Researcher: The target is the copper chaperone PCu(A)C from an unclassified Lysobacter.

Target sequence: MKTLAFFLGALVLPMMGCAQSKPAICAPQFTQATVRVMPVEMPMQAAYVTIHNPCKQVIEITSASSSGWADVSLHSTQIVNGVSKMRAMPVLTIAPGATVQMHSGGTHIMLMSPTRKVRAGDRTELTFTLRDGRTLRVPFAVKPI

Starting minibinder sequence: GVREELDKFAKENPKFKAFYYLPDIFETEYPYALYYRENGFLVFIAAKTLEVLFKEAKEILKQ

Backbone model:
């Protein structure tokens, strides 16, 4: 004579602790970041950095800033008919796998109107803004010319 | 002198500011410079002589 016993087995659900992994975002690599300084106070300085794009996508740097200067801009140099012309670049474009090496006769960073005296041995920082909205903070060493 | 002429030019043409010596900015030994803003962007021009520099500056003023 009958006894039906339905045992509902307790389903032990594994804890779905999904730590949502962020996709790995490829970023430019900054090396040899240097601000050059004269032994006397100047209304501006130049900075140089080597930027390598290890990514498969183009990297575009649209601006730079620093709390140490009122105005920061990327510049390229062109010499025509005995005139050296340095123009601000609205964007620095770095092709996949490419490297941009800044130097005084070419691409460089112009640092206008320092907010404090700039001395060799100081530590400073520039912030680069990419087209995609990321900001990258890069330490720069201040060295004598 | 040369410094006085550069200052006079910049004073008479307030679009420009004068700068005399930029060895940490100019590799090419271009000691005479003027700078200005073009559509909000900073532009520098430099030359080895004031004659060449002022000729370029005057062309810019025509724009």
């Amino acid at each position: 004579m009958k006894t039906l016993a339905f045992f509902l087995g307790a389903l032990v659900l594994p804890m779905m602790g999904c730590a949502q992994s962020k996709p790995a975002i490829c970023a430019p690599q900054f090396t040899q970041a240097t601000v050059r300084v004269m032994p006397v106070e100047m209304p501006m300085q130049a900075a140089y950095v080597t930027i390598h794009n290890p990514c498969k996508q183009v990297i575009e740097i649209t601006s730079a800033s620093s709390s140490g200067w009122a105005d920061v801009s990327l510049h390229s140099t062109q010499i025509v008919n005995g005139v050296s012309k340095m123009r601000a670049m609205p964007v620095l474009t770095i092709a996949p796998g490419a490297t941009v090496q800044m130097h005084s006769g070419g691409t460089h960073i112009m640092l206008m109107s320092p907010t404090r005296k700039v001395r060799a041995g100081d530590r400073t920082e520039l912030t680069f803004t990419l087209r995609d909205g990321r900001t990258l903070r890069v330490p720069f060493a201040v060295k004598p010319i | 002198g040369v410094r006085e002429e550069l200052d006079k030019f910049a004073k008479e043409n307030p679009k420009f500011k004068a700068f005399y010596y930029l060895p940490d900015i100019f590799e090419t030994e271009y000691p005479y410079a003027l700078y200005y803003r073009e559509n909000g962007f900073l532009v520098f021009i430099a030359a080895k002589t004031l004659e060449v520099l002022f000729k370029e500056a005057k062309e810019i003023l025509k724009q």

Modeller: Every structure here, and every gain, loss or lack of change in binding, is a computational estimate rather than a measurement.

Researcher: The first trial changes the binder's E to D at position 27 and A to D at position 47. E27, in a loop, grazes target S104 and G105, while A47, on the second strand, grazes target G82. What does this do to affinity?

Modeller: It sharply reduces predicted affinity. D27 has no stable contact, D47 only brushes target G82 and V83, and binder Y30 leaves target S84. Shortening one acid or adding another beside a nonpolar side chain could be responsible. The starting design remains the baseline.

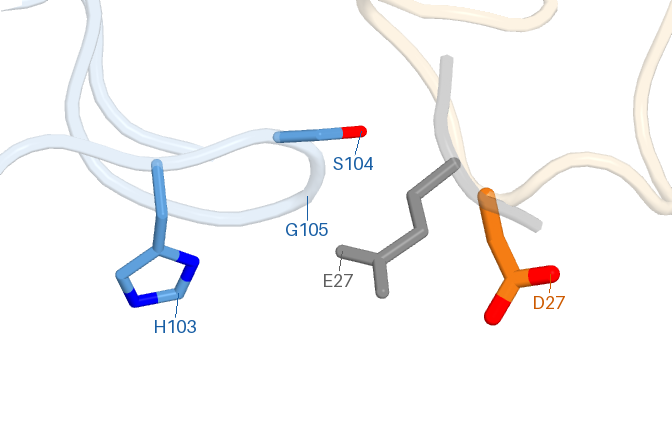
E to D at binder position 27, with the old side chain gray, the new one orange, and target H103, S104 and G105 blue. Throughout, dashed lines are the polar contacts of just the one model drawn; the text follows the consensus of the predictions, so the two can differ.

Researcher: Binder V43, on the second strand, rests against target K85. Is binding better after V to K at position 43?

Modeller: Not better; the prediction is about the same, so valine stays. K43 skims target M86 and R87, and binder E38 loses its salt bridge to R87. Other contacts go too, which leaves the tolerance unexplained.

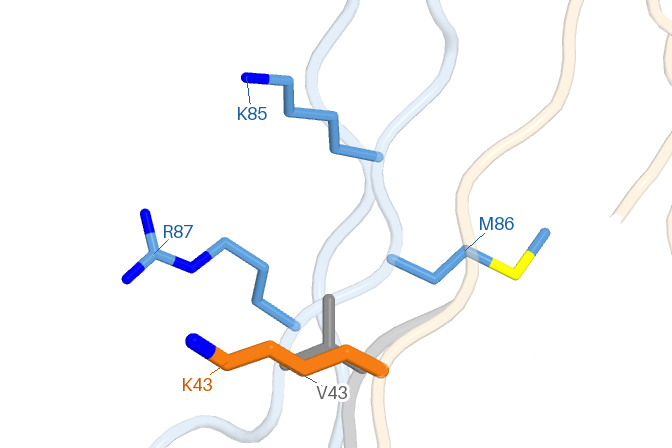
V to K at position 43, with target K85, M86 and R87.

Researcher: Binder Y35, on the first strand, lies against target M44 and M112. Does Y to F at position 35 cost us any binding?

Modeller: No, it gains predicted binding and becomes the baseline. F35 has no lasting target contact, but in the binder's second helix, L22 now meets target M86 and I25 meets target M42 and Q45, while D24 releases target Y48 and I145. Removing the hydroxyl may let that helix settle differently among the methionines.

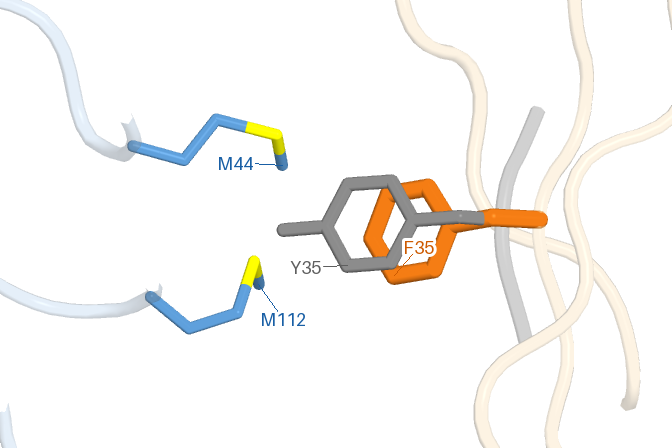
Y to F at position 35, with target M44 and M112.

Researcher: Binder E27 now forms a salt bridge with target R36 and touches I145. Binder F44, on the second strand, sits against target M44, M86 and M110. What do E to Q at position 27 and F to S at position 44 do to affinity?

Modeller: They reduce modelled affinity. Q27 only grazes target I79 and G105. S44 keeps the backbone hydrogen bond to target M86 but none of the ring's packing. Losing either the charge pair or the hydrophobic bulk could explain it.

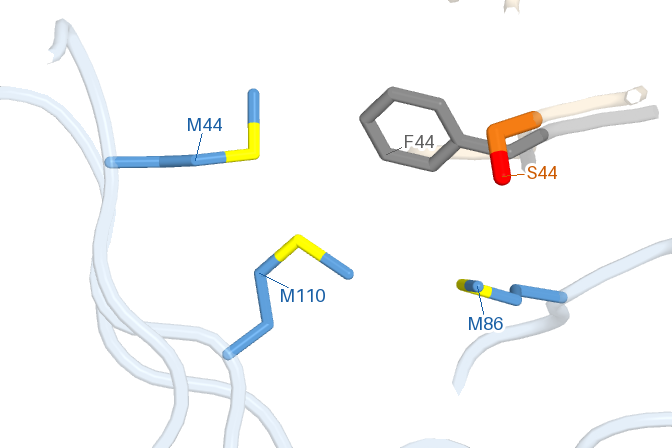
F to S at position 44, with target M44, M86 and M110.

Researcher: Binder D24 touches target M38, and binder A46 pairs its backbone with target S84. Is binding better after D to M at position 24 and A to S at position 46?

Modeller: Predicted binding is essentially unchanged, and neither is kept. M24 reaches target M42 as well as M38, with no evident benefit. S46 preserves the backbone bond, probably because serine is small enough to fit.

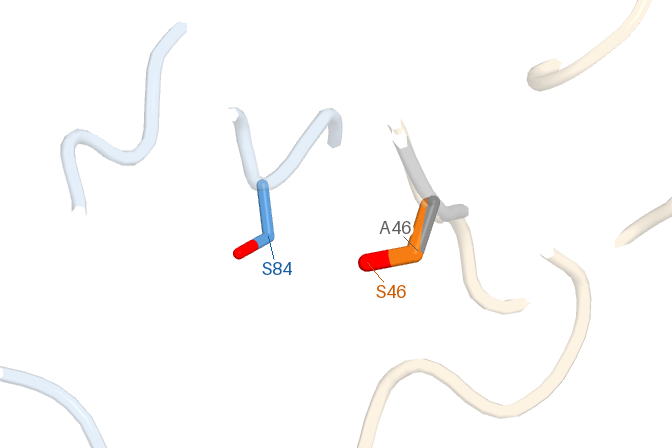
A to S at position 46, with target S84.

Researcher: Does D to E at position 24, with F to K at position 41, cost us anything? Binder D24 contacts target M38, and F41, on the second strand, contacts target A88.

Modeller: No, computed binding improves, and both mutations enter the baseline. E24 and K41 keep the same partners, so the contacts don't explain the gain. Lysine may suit a partly exposed site, its hydrocarbon stem against the alanine and its charge in water, but neither mutation is tested alone.

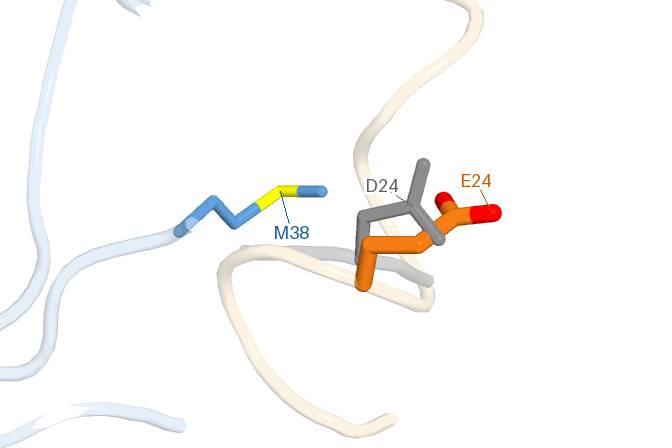
D to E at position 24, with target M38.

Researcher: What happens to affinity with A to P at position 18 and K to R at position 55? Binder A18 is in a loop and K55 in the third helix, neither in regular contact with the target.

Modeller: It is predicted to fall. The new residues also stay off the target. Binder Y36 gains a hydrogen bond to target K85, but binder E56 loses its salt bridge there, and I25 and E27 lose some packing. The effect seems indirect.

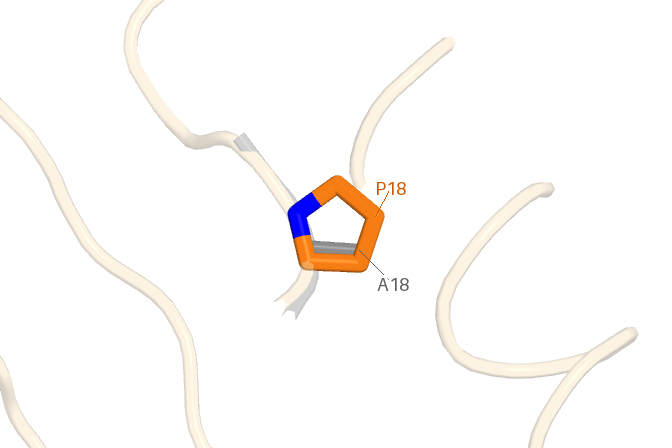
A to P at position 18, with no target residue near enough to draw.

Researcher: Binder Y20 is another loop residue without a stable target contact. Is binding better after Y to A at position 20?

Modeller: No, it's worse in the prediction. A20 makes no contact either, while binder I25 loses target M44 and binder E27 loses target I145. The tyrosine may support the loop that positions the second helix.

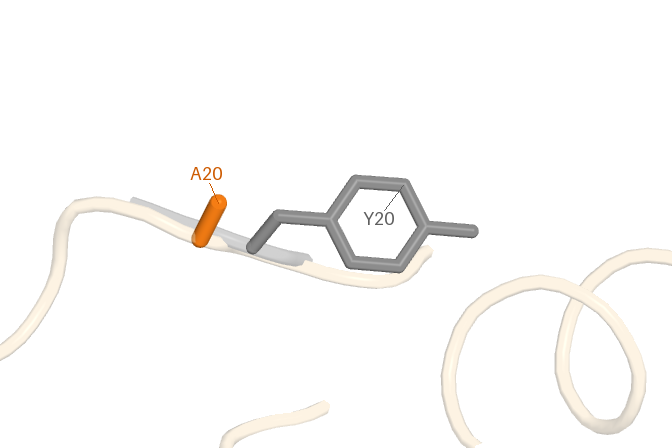
Y to A at position 20, with no target residue near enough to draw.

Researcher: Binder I25 nestles against target M42, M44 and Q45, and F44 against its methionine cluster. Do I to M at position 25 and F to M at position 44 cost us binding?

Modeller: Yes, predicted binding is lost. Binder M25 shifts to target M38, M42 and I145. The binder's new M44 holds target M86 but misses target M44 and M110. Flexible chains may fill these sites less well than a branched chain and a flat ring, though the two effects can't be separated.

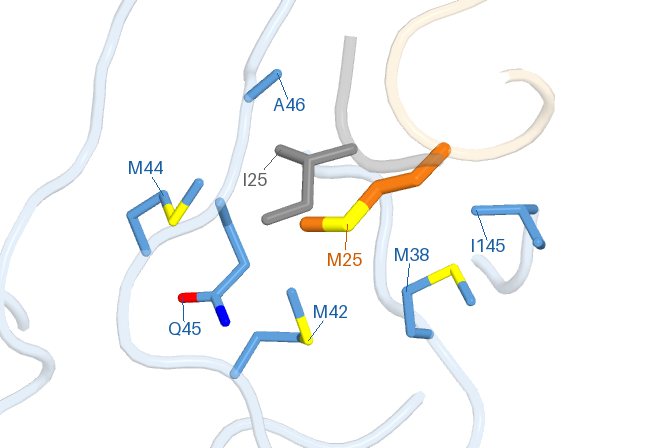
I to M at position 25, with target M38, M42, M44, Q45, A46 and I145.

Researcher: Binder Y30, in a loop, leans on target I79 and S84. What does Y to S at position 30 do to affinity, together with F to V at position 44 in the methionine cluster?

Modeller: The pair reduces expected affinity. S30 has no steady partner, and V44 retains only target M86. Both mutations remove an aromatic ring, and new contacts from binder F19 and E27 apparently don't compensate.

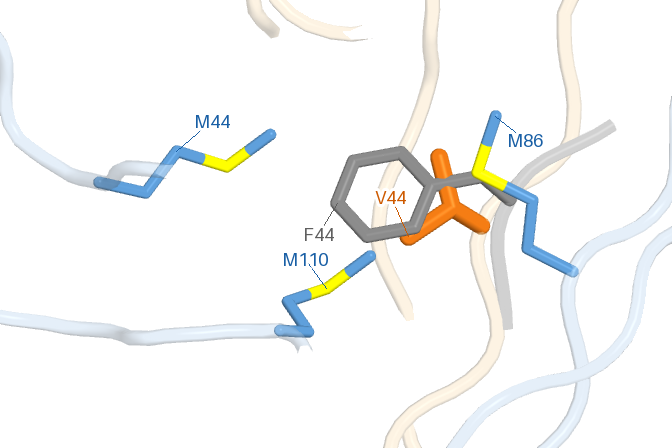
F to V at position 44, with target M44, M86 and M110.

Researcher: Is binding better when Y to S at position 30 comes with L to I at position 42 instead? Binder L42, on the second strand, touches target M112 and has a backbone hydrogen bond to target H75.

Modeller: No, modelled binding is worse. I42 keeps both interactions, whereas S30 loses target I79 and only brushes S84. That points toward the missing tyrosine without proving it.

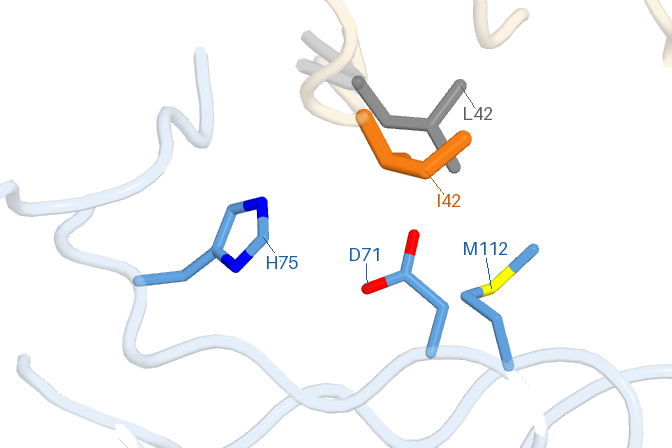
L to I at position 42, with target D71, H75 and M112.

Researcher: Binder E56, in the third helix, touches target V83 and forms a salt bridge with K85. Is there a cost to E to K at position 56, combined with F to H at position 44 among the methionines?

Modeller: Yes, a large predicted loss. K56 still touches V83, but the salt bridge is gone, and H44 keeps only target M86. A positive charge near the target's lysine and a polar ring in a greasy site are both plausible causes.

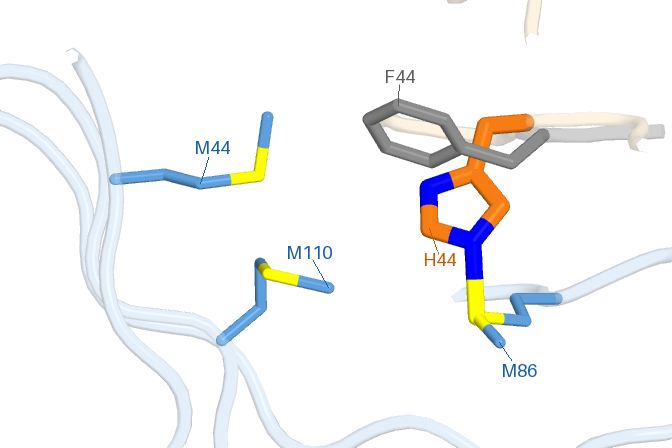
F to H at position 44, with target M44, M86 and M110.

Researcher: Binder A46 contributes just its backbone bond to target S84. What does A to R at position 46 do to affinity?

Modeller: It greatly reduces computed affinity. R46 keeps that bond, adds another to S84, and lies against target S84 and M86. However, binder L22 loses target M86, and binder I25 loses target M42 and M44. Since serine is tolerated here, arginine's bulk or charge probably displaces the second helix, outweighing the local gains.

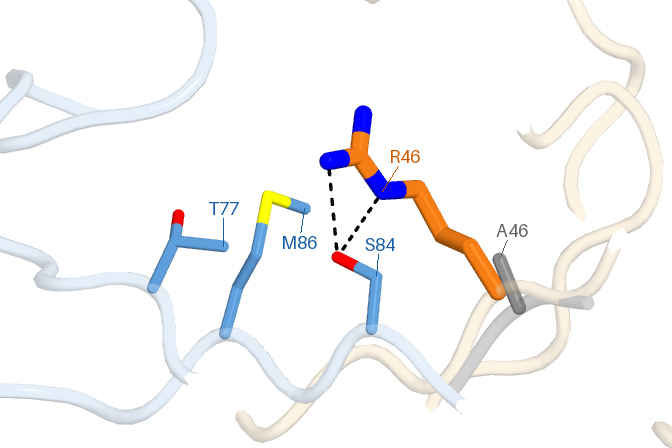
A to R at position 46, with target T77, S84 and M86.

Researcher: Is binding better after E to N at position 24 and E to D at position 56? Binder E24 touches target M38, while E56 engages target V83 and K85.

Modeller: Not better; it's predicted to be about level, so the baseline stands. N24 still meets M38, and D56 meets V83 without bridging to K85. That salt bridge therefore looks dispensable, at least in this combination.

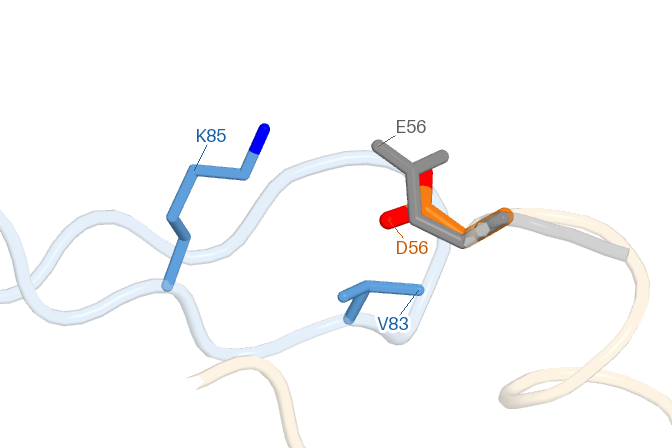
E to D at position 56, with target V83 and K85.

Researcher: Binder F44 and A46 pair their backbones with target M86 and S84, and F44 also fills the methionine cluster. Do F to W at position 44 and A to P at position 46 cost us anything?

Modeller: Yes, predicted binding drops steeply. The binder can't be placed reliably, so its new contacts are unknown. Proline lacks the amide hydrogen used in strand pairing, and tryptophan may be too large, so either could disrupt docking.

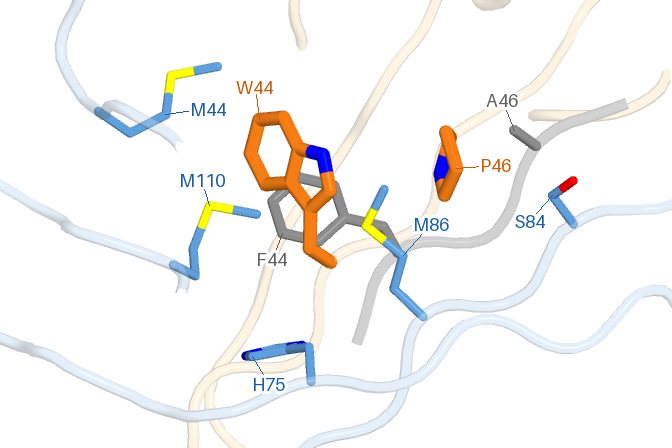
F to W at position 44 and A to P at position 46, with target M44, H75, S84, M86 and M110.

Researcher: Binder L22 rests on target M86, and E56 on target V83 and K85. What do L to Y at position 22 and E to D at position 56 do to affinity?

Modeller: They lower it in the prediction. Y22 keeps M86 and D56 keeps V83, but binder I25 leaves target M44 and Q45, and the salt bridges to target R36 and K85 disappear. Because D56 is tolerated in another pairing, crowding by tyrosine is the likelier cause.

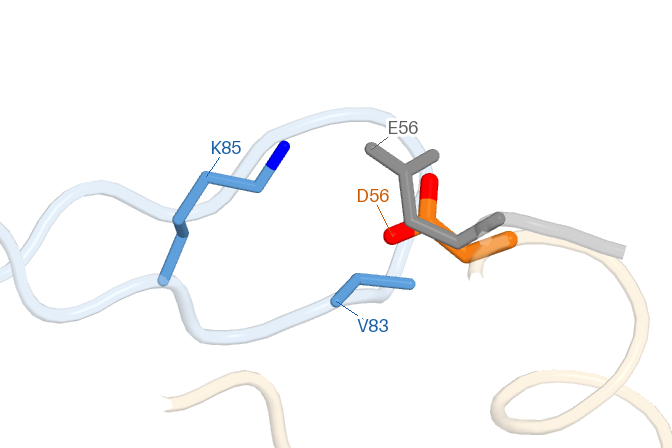
E to D at position 56, with target V83 and K85.

Researcher: Binder F26, in the second helix, sits among target M44, A46, M86, H108 and M110. Binder E38, on the first strand, pairs with target R87. Is binding better after F to T at position 26 and E to L at position 38?

Modeller: No, it's predicted to be far worse. T26 makes no lasting contact, L38 merely grazes R87, and binder Y21, L22 and I25 lose packing. Threonine is probably too small to anchor the helix, though the lost salt bridge may contribute too.

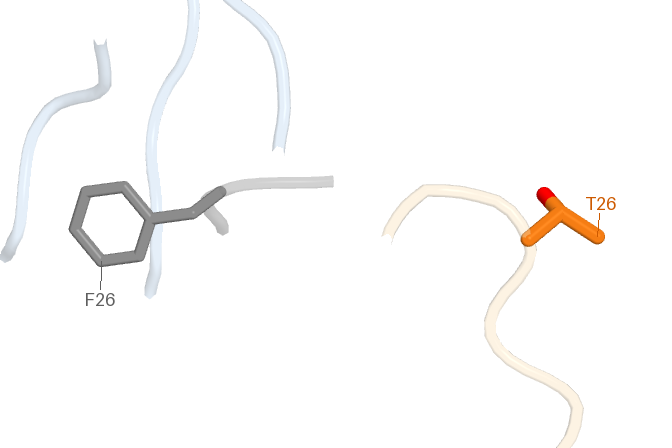
F to T at position 26, with the old binder overlaid on the new pose and no target residue near enough to draw.

Researcher: Does A to P at position 18, this time with P to A at position 23, cost us binding? Neither the binder's loop alanine nor its second-helix proline has a stable target contact in the baseline.

Modeller: No, it gains modelled binding, and both are kept. Neither new residue contacts the target steadily. Binder E27 gains a backbone hydrogen bond to target S104, while binder L42 loses its bond to target H75. Relocating the proline may stiffen the loop and relax the helix, but neither mutation can take sole credit.

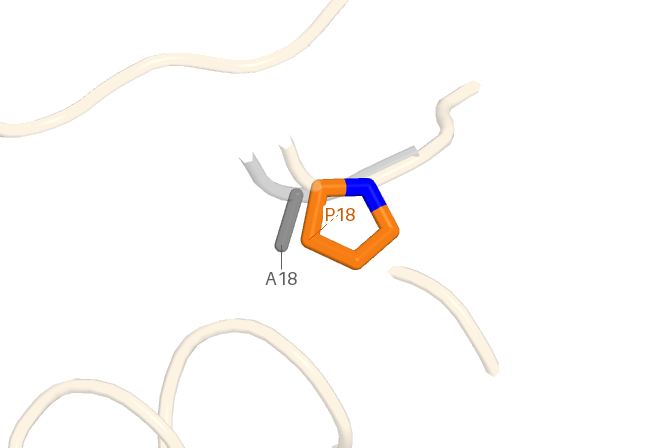
A to P at position 18, with no target residue near enough to draw.

Researcher: Binder L42 touches target M112, and V52, in the third helix, skims target N81, G82 and V83. What do L to I at position 42 and V to I at position 52 do to affinity?

Modeller: They leave predicted affinity about where it is, and aren't carried forward. Both isoleucines repeat the old contacts, as seems reasonable for such similar side chains.

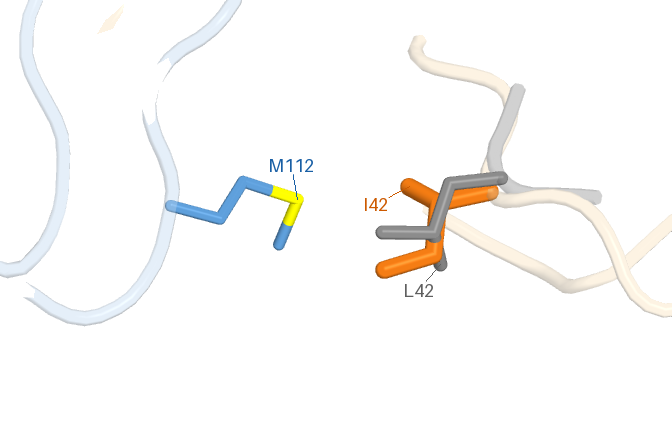
L to I at position 42, with target M112.

Researcher: Which design is best overall?

Modeller: The one carrying A to P at position 18, P to A at position 23, D to E at position 24, Y to F at position 35 and F to K at position 41. Its predicted binding is far better than the starting design's, and its interface is modelled with confidence.

Final sequence: GVREELDKFAKENPKFKPFYYLAEIFETEYPYALFYRENGKLVFIAAKTLEVLFKEAKEILKQ

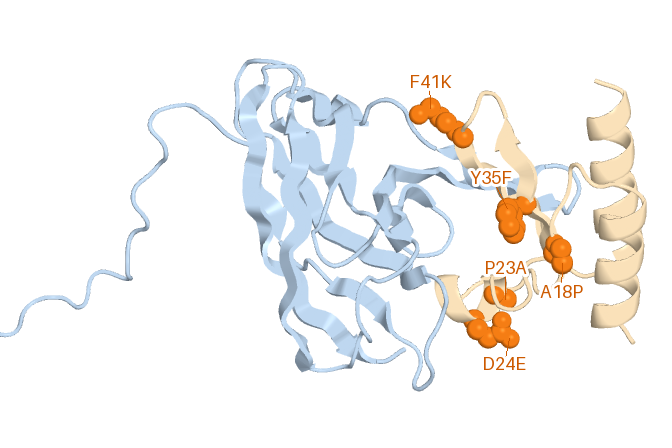
The whole final complex, with the target pale blue, the binder pale orange and side chains that differ from the start as orange spheres.

Researcher: What does this target want from a binder?

Modeller: The predictions favor a strand paired with the target's backbone at S84 and M86, alongside hydrophobic cover for its methionine-rich surface. Phenylalanines at binder positions 26 and 44 share target M44, M86 and M110. Every trial replacing either fares worse, although each includes a second mutation. Around them, the favored binder has aliphatic L22 and I25, aromatic Y30, leucine or isoleucine at 42, and a small residue at 46.

At the edges, binder E27, E38 and E56 meet target R36, R87 and K85, though the last bridge seems optional, and position 24 accepts varied side chains. Residues off the interface matter too, with the predictions favoring Y20, F35, and P18 together with A23.

They argue against shrinking the aromatic anchors or making them polar, putting arginine or proline at 46, and probably enlarging 22 or reversing the charge at 56. They also disfavor gaining local contacts at the price of pulling the second helix off the target's methionines.